# Mutating a minibinder against a Roadblock/LAMTOR2 domain protein

The target is a Roadblock/LAMTOR2 domain-containing protein from the Terrabacteria group.

Target sequence: MSIQELLEQLAGDEGVKAVALVGEDGFVIESVSKEGAADLDFVGGAATSAMASSRALADHLKKGEVEEVMVEFDEGPMLLEPIQASGTTYSLVLLLAGAQNLGRVRFQLKKVRARLQEALA

Starting binder sequence: SEIEYEGVPIYQDEETKDLEVDDDHPDADKAYDAMIDIMKENGLEDKWDKLTLDELEDLIEEYLNQ

Predicted starting complex, target first:
């Protein structure tokens, strides 16, 4: 499957407002956004900063690698997960409508993450 | 057909062959958390779509006996 098709698979969930694959430089590589979603270019840069800060914190606390960053907003959470492929670290960003079905979303993330790594290799 | 994780039904979609947790069950998130653990413990991240219900049932039994 293509990267776009994999992101569309994630966005097929009713609880997902937007999905973006973001490069190390903070630029959005590919995205799927439903009507009313955020400015994904801004979100990509902000997500890259959040991941960098989280890694610095994990290093300081000696907690190893960051597996996921979640920011809970009043209008729904944002999930960020690192994708390692071919020596590059990408960020997968999901904007969710709410915390309902978070287990389902995380499960689908783990499945798609492996396929994204293959597509990016 | 279906199997379960601690009372939460898990089905296989007849068209896609995807393994699906009953999202309407009040404990669905616990089942998803267990599926994530099983996936990670068994290195199935890139093979989950090829897993059968019978194989998953065996993995669930193993997981619950830890």
């Amino acid at each position: 499957m293509s990267i776009q098709e994999l992101l569309e698979q994630l966005a097929g969930d009713e609880g997902v407002k937007a999905v973006a694959l973001v490069g190390e430089d903070g630029f959005v590589i590919e995205s799927v956004s439903k009507e009313g979603a955020a400015d994904l270019d801004f979100v990509g840069g902000a997500a890259t900063s959040a991941m960098a800060s989280s890694r610095a914190l994990a290093d300081h606390l000696k907690k190893g690698e960051v597996e996921e960053v979640m920011v809970e907003f009043d209008e729904g959470p944002m999930l960020l997960e690192p994708i390692q492929a071919s020596g590059t670290t990408y960020s997968l960003v999901l904007l969710l409508a709410g915390a309902q079905n978070l287990g389902r979303v995380r499960f689908q993330l783990k499945k798609v993450r492996a396929r994204l790594q293959e597509a990016l290799a | 057909s279906e199997i379960e994780y601690e009372g939460v039904p898990i089905y296989q979609d007849e068209e896609t062959k995807d393994l699906e947790v009953d999202d309407d069950h009040p404990d669905a998130d616990k089942a998803y958390d267990a599926m994530i653990d099983i996936m990670k413990e068994n290195g199935l991240e890139d093979k989950w779509d090829k897993l059968t219900l019978d194989e998953l049932e065996d993995l669930i039994e193993e997981y619950l006996n830890q």

Every structure and binding effect described here is a computational prediction, not a measurement.

## Y32N

What does Y32N do to predicted binding? It impairs it. In the binder's first helix, Y32 rests against target G103, R104 and F107. Glycine has no side chain, so it probably leaves room for a broad ring to lie close to the target helix. Small, polar asparagine cannot cover the same surface, and the variant has no reliable docked arrangement. The starting design remains the current lead.

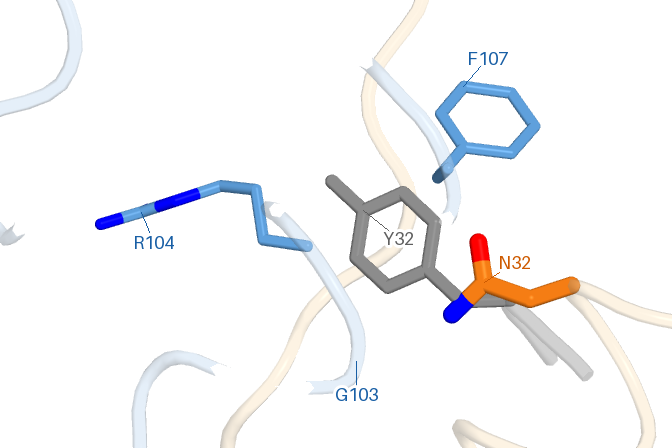
Y32N beside target G103, R104 and F107, with the old side chain gray, the new one orange and target residues blue. Here and below, any dashes link polar atoms that lie close in one sampled model; the text goes by what most predictions agree on, which may be fewer bonds.

## D29A

Is it true that D29A would leave binding unaffected? No, predicted binding drops. D29, also in the first helix, hydrogen-bonds to the backbone of target G103. Alanine's methyl group cannot accept a hydrogen bond, which may be why the binder no longer settles into a well-defined position. D29 stays.

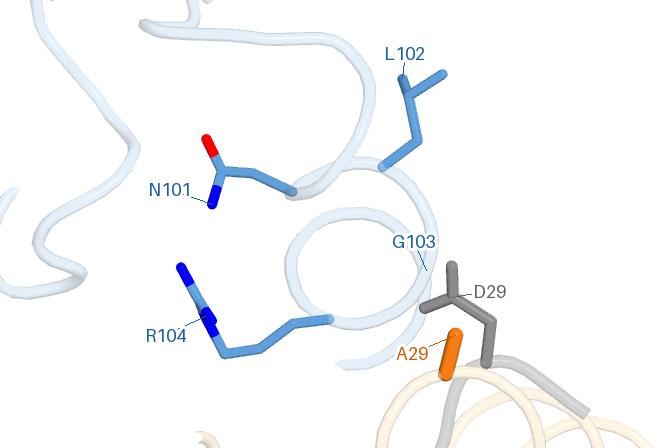
D29A with target N101, L102, G103 and R104.

## I36R + E45D

Is I36R + E45D expected to enhance or reduce affinity? It is expected to reduce it. The binder's helical I36 lies against target R106, F107 and K110, while its loop residue E45 only grazes K110, K111 and A114. The variant cannot be placed with confidence. Arginine would bring positive charge to an already positive patch, and aspartate shortens the loop residue's reach. Either could be responsible, and neither is kept.

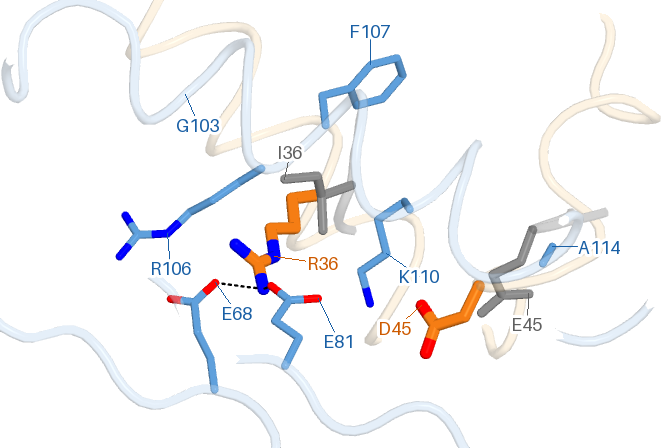
I36R + E45D with target E68, E81, G103, R106, F107, K110 and A114.

## E45F

How does E45F compare with the current lead? It is predicted to bind better. Where glutamate only brushed the target, phenylalanine packs against F107, K110 and K111. Lysines have long hydrocarbon stems beneath their charged tips, and together with F107 these seem to form a bed for an aromatic ring.

Other contacts shift too. Binder W48 leaves target F107 and gains R115, binder M39 loses K110, and binder D23 stops packing on target R104 while keeping their salt bridge. The E45F variant becomes the current lead.

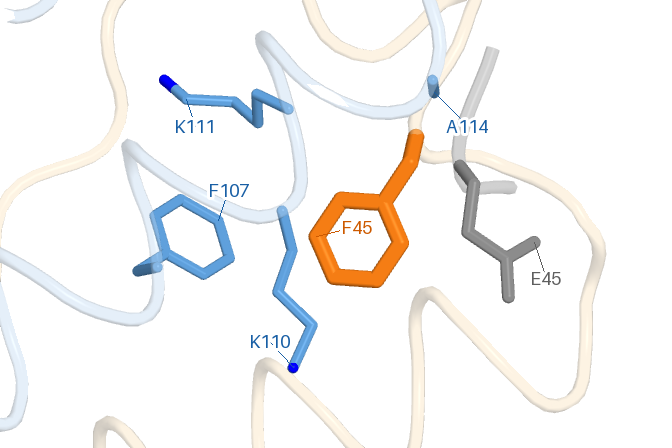
E45F with target F107, K110, K111 and A114.

## D18S + W48F

Is binding diminished in the D18S + W48F variant? Yes, it is predicted to be. D18, on the binder's third strand, forms a salt bridge with target K111, which short, neutral serine hardly reaches. In the binder's loop, W48 lies against target K111 and R115, whereas F48 lies against F107 and K111. The lost charge pair is a plausible cause, but this variant alone cannot separate the mutations. Both are set aside.

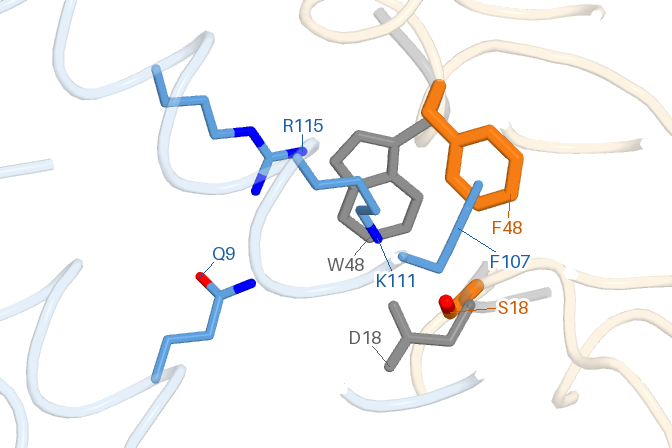
D18S + W48F with target Q9, F107, K111 and R115.

## D23E + F45L

Does D23E + F45L strengthen or weaken the complex? The prediction is that it weakens it greatly, and no dependable pose emerges. Glutamate keeps the charge that binder loop residue D23 pairs with target R104, but carries it farther out. Leucine keeps position 45 hydrophobic, but lacks the flat ring that meets target F107, K110 and K111. Both look conservative, yet at least one is poorly tolerated. The current lead is unchanged.

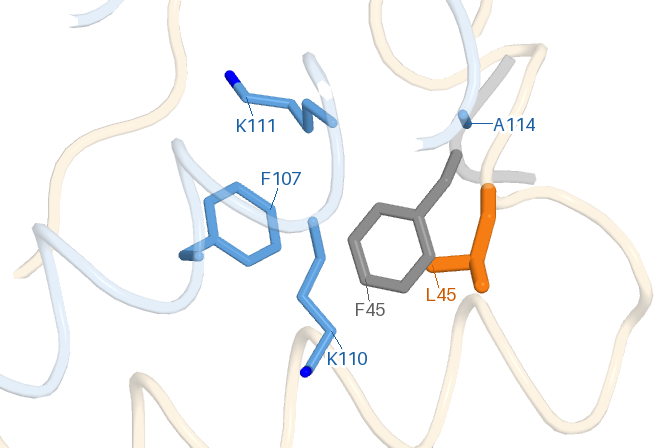
F45L with target F107, K110, K111 and A114, the variant overlaid on the earlier design's pose.

## F45A

What effect does F45A have on predicted binding? It impairs it severely. Alanine removes the ring that spans target F107 and the stems of K110 and K111, and the docking becomes uncertain. With nothing else mutated, this suggests that the current lead relies heavily on that packing. F45 is retained.

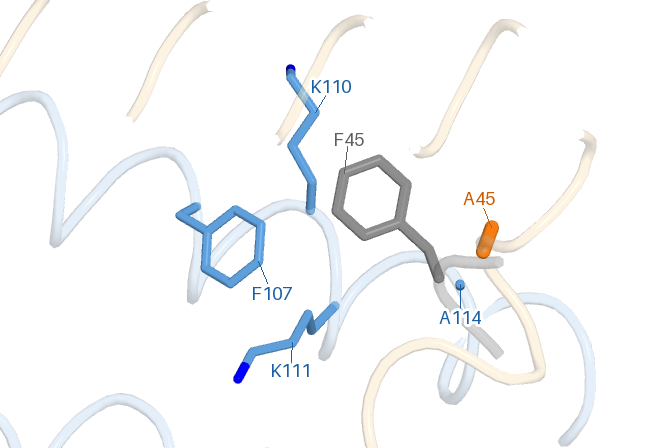
F45A superimposed on the earlier design's pose, with target F107, K110, K111 and A114.

## F45M

Would F45M leave binding to the target unaffected? No, predicted binding falls sharply, again without a trustworthy pose. Methionine is hydrophobic and fairly large, but it is a flexible chain. The patch formed by target F107, K110 and K111 appears to favor a rigid, flat face over nonpolar bulk alone. The mutation is discarded.

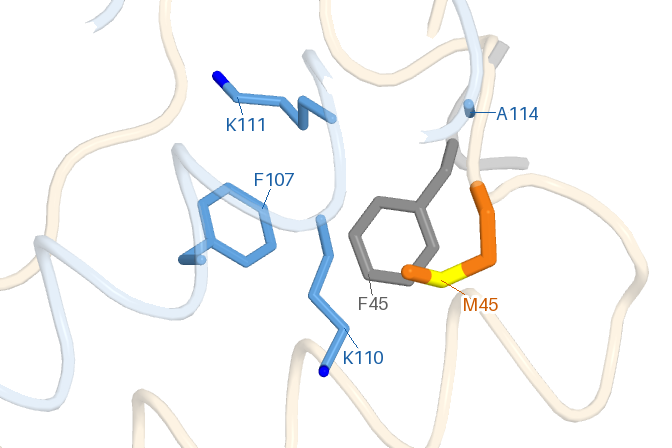
F45M near target F107, K110, K111 and A114, shown in the earlier design's pose.

## D49Q

Should D49Q enhance or reduce affinity? It is expected to reduce it. D49, in the binder's loop, makes a salt bridge with target R115. Glutamine is polar but uncharged, and makes only glancing contact with the arginine. Binder W48 also loses its packing on R115, so the salt bridge may help hold the arginine against the tryptophan. D49 stays.

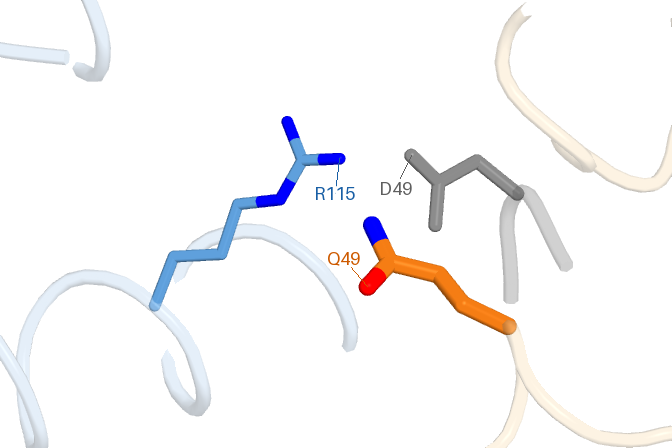
D49Q with target R115.

## W48F

How does W48F alone measure up to the current lead? It is predicted to bind about as well. The smaller ring keeps the packing on target K111 and gives up that on R115, at little apparent cost. This points to D18S as the likelier source of the decline in D18S + W48F, although the mutations could interact. With no clear gain, the current lead keeps W48.

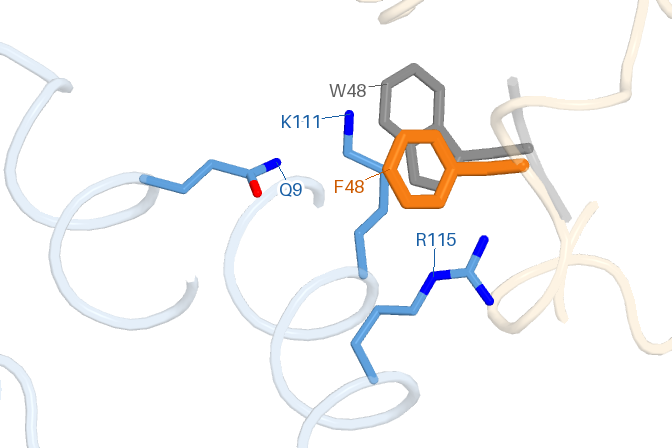
W48F with target Q9, K111 and R115.

## D18Q + D46L

Does the D18Q + D46L variant show diminished binding? Yes, the computed loss is large, and the binder's placement is unresolved. Glutamine removes the charge that binder D18 pairs with target K111. Leucine relieves the like-charge encounter between binder loop residue D46 and target E118, but puts a hydrophobic group in polar surroundings. The result fits a need for negative charge at position 18, though leucine may share the blame. Neither is carried forward.

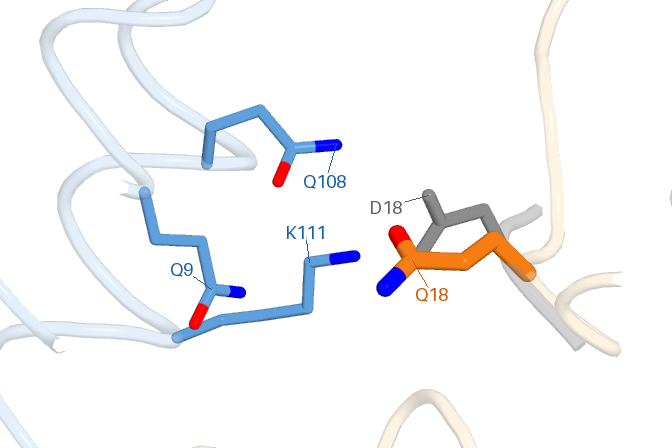
D18Q with target Q9, Q108 and K111, the variant overlaid on the earlier design's pose.

## D23N

Does D23N make the complex stronger or weaker? It makes it much weaker in the prediction, with no convincing bound arrangement. Asparagine is nearly the same shape as aspartate but cannot form the salt bridge to target R104, so the charge itself seems important. Since D23E appears only alongside F45L, whether glutamate could serve remains open. D23 is kept.

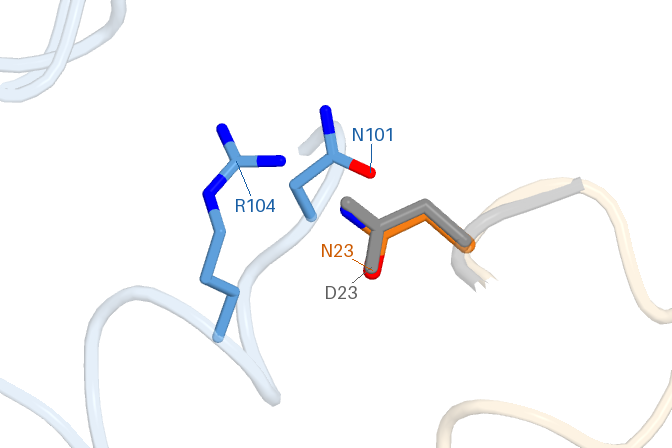
D23N superimposed on the earlier design's pose, with target N101 and R104.

## D29H

How does D29H affect predicted binding? It impairs it badly, leaving the pose in doubt. Histidine can form hydrogen bonds, but its ring is bulkier than aspartate and presents its polar atoms differently. The approach to the backbone of target G103 probably calls for a compact acceptor, which neither histidine nor alanine supplies. The current lead stands.

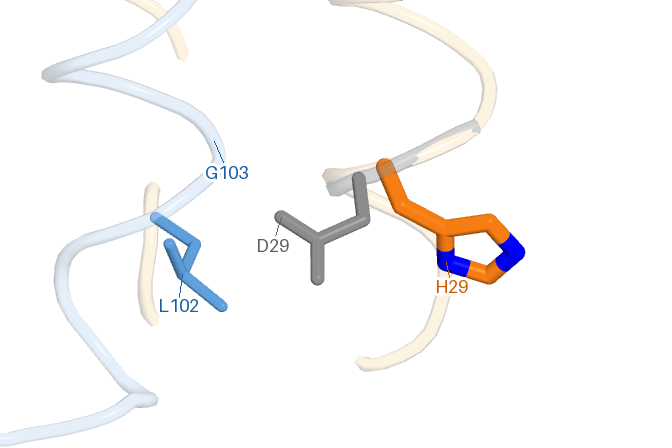
D29H with target L102 and G103.

## F45N

Is it true that F45N would make no difference to binding? No, predicted binding drops. A small polar amide is a poor substitute for the ring against target F107, K110 and K111, and no stable placement is found. The decline is milder than with alanine or methionine, a difference the contacts do not explain. F45 stays.

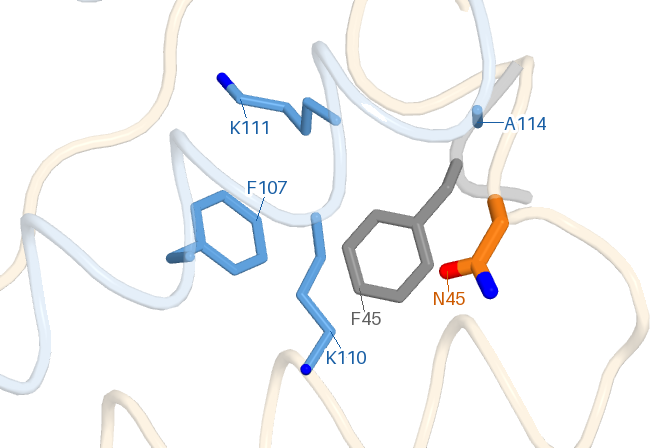
F45N near target F107, K110, K111 and A114, shown in the earlier design's pose.

## I36T + D46S

Is I36T + D46S expected to raise or lower affinity? It is expected to raise it substantially. In the binder's helix, I36 packs on target R106, F107 and K110, while the smaller T36 packs only on K110. In the loop, serine removes the negative charge near target E118, and a backbone hydrogen bond links S46 to target R115.

Binder D29 also extends its hydrogen bonding from the backbone of target G103 to that of L102 and R104. Backbone NH groups at the start of a helix are natural partners for aspartate. Less bulk at position 36 may let the binder seat better, and serine may ease repulsion, but neither mutation can be credited alone. Both join F45 in the new current lead.

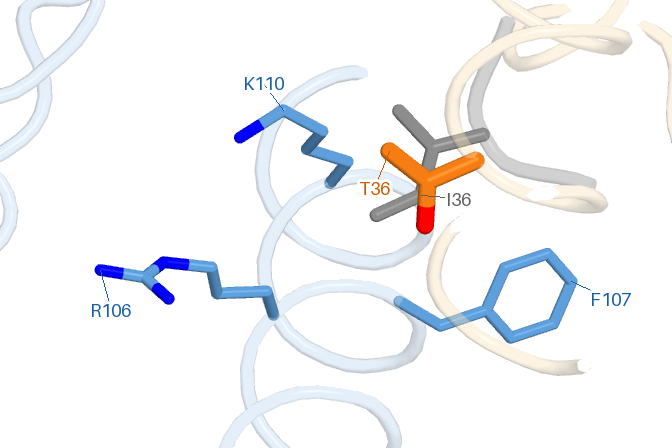
I36T with target R106, F107 and K110.

## D29N

How does D29N fare against the current lead? It is predicted to roughly match it. Like aspartate, asparagine packs on target N101 and G103 and hydrogen-bonds to the G103 backbone. It trades the bonds to L102 and R104 for one to the backbone of target Q100. In this background, a compact hydrogen-bonding group seems to matter more than charge. The current lead retains D29.

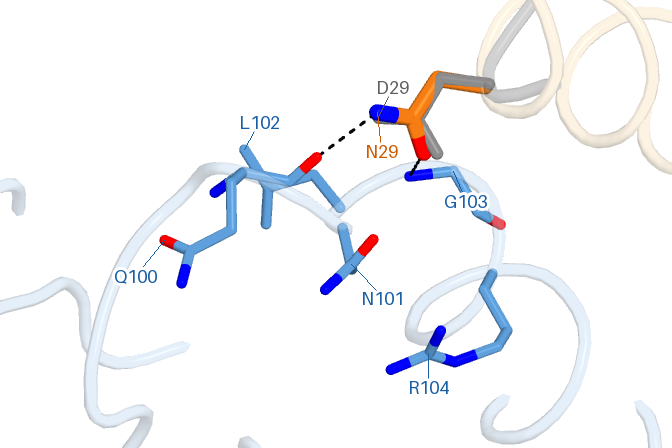
D29N with target Q100, N101, L102, G103 and R104.

## D49A

Is binding diminished by D49A? Yes, it is predicted to be greatly diminished. The salt bridge to target R115 disappears, and alanine makes no lasting contact in its place. Binder W48 picks up packing on target F107, evidently too little to compensate. Together with D49Q, this argues for a negative charge at position 49, and D49 is kept.

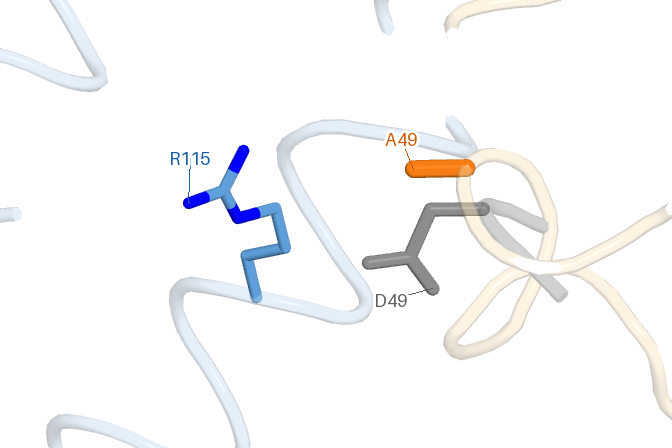
D49A with target R115.

## D33N

Does D33N strengthen or weaken the complex? It is predicted to weaken it. Position 33, in the binder's first helix, only skims target G103 with either side chain, so its own contacts do not explain the result. However, D29, one helical turn away, loses its hydrogen bond to the backbone of target R104. The effect may be indirect, or may reflect less negative charge near a positive surface. D33 stays.

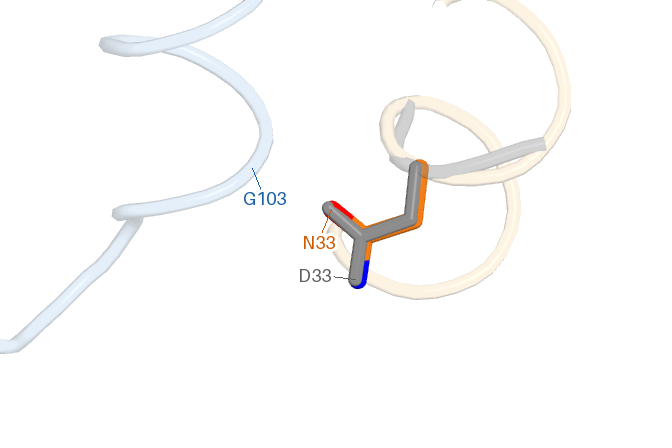
D33N with target G103.

## D29N + S46E

What does D29N + S46E do to predicted binding? It has essentially no effect. Binder N29 again bonds to the backbone of target Q100 and G103. E46 loses the backbone hydrogen bond to target R115 and only brushes A114 and E118. Since D29N alone is also neutral, that bond looks dispensable. An acidic residue is tolerated here, which cautions against attributing the I36T + D46S gain simply to charge removal. Neither mutation is adopted.

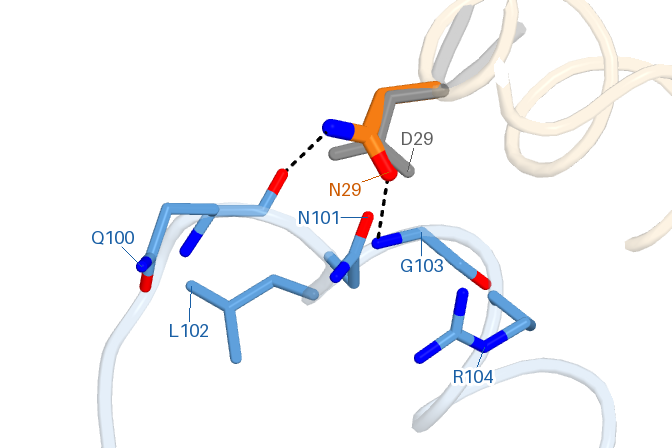
D29N with target Q100, N101, L102, G103 and R104.

## What the predictions favor

The best design overall carries I36T + E45F + D46S. It has a confidently modelled interface and is predicted to bind far better than the starting design.

Final binder sequence: SEIEYEGVPIYQDEETKDLEVDDDHPDADKAYDAMTDIMKENGLFSKWDKLTLDELEDLIEEYLNQ

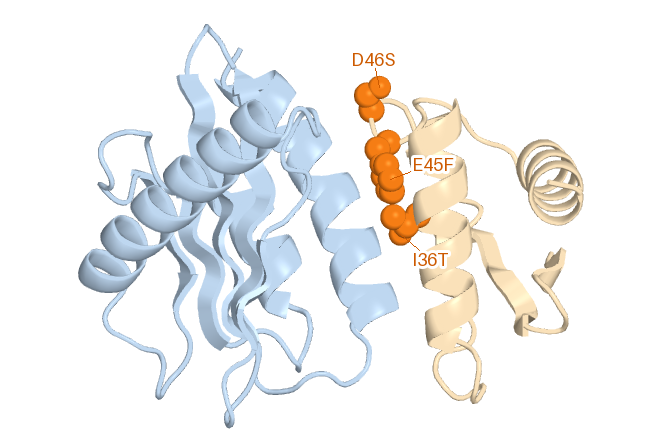
The whole final complex, with the target pale blue, the binder pale orange and side chains that differ from the start as orange spheres.

The predictions favor aromatic packing around target F107. Binder Y32 covers target G103, R104 and F107, with M35 also on F107, and F45 covers F107, K110 and K111. Binder T36 and K40 lie against K110. At position 48, beside target K111, tryptophan and phenylalanine serve about equally.

Around this core, they favor acidic side chains facing the target's positive ones: D23 with R104, D49 with R115 and, less certainly, D18 with K111. Position 29 suits a compact hydrogen-bonding residue, aspartate or asparagine, at the start of the target helix. T36 and S46 are favored as a pair, though position 46 also accepts glutamate alongside N29.

The changes to avoid, by these predictions, are replacing the ring at 32 or 45 with a non-aromatic side chain, neutralizing the salt-bridging aspartates or the lightly contacting D33, and placing alanine or histidine at 29. Arginine at 36 and leucine at 46 are also suspect, though each appears only with another mutation.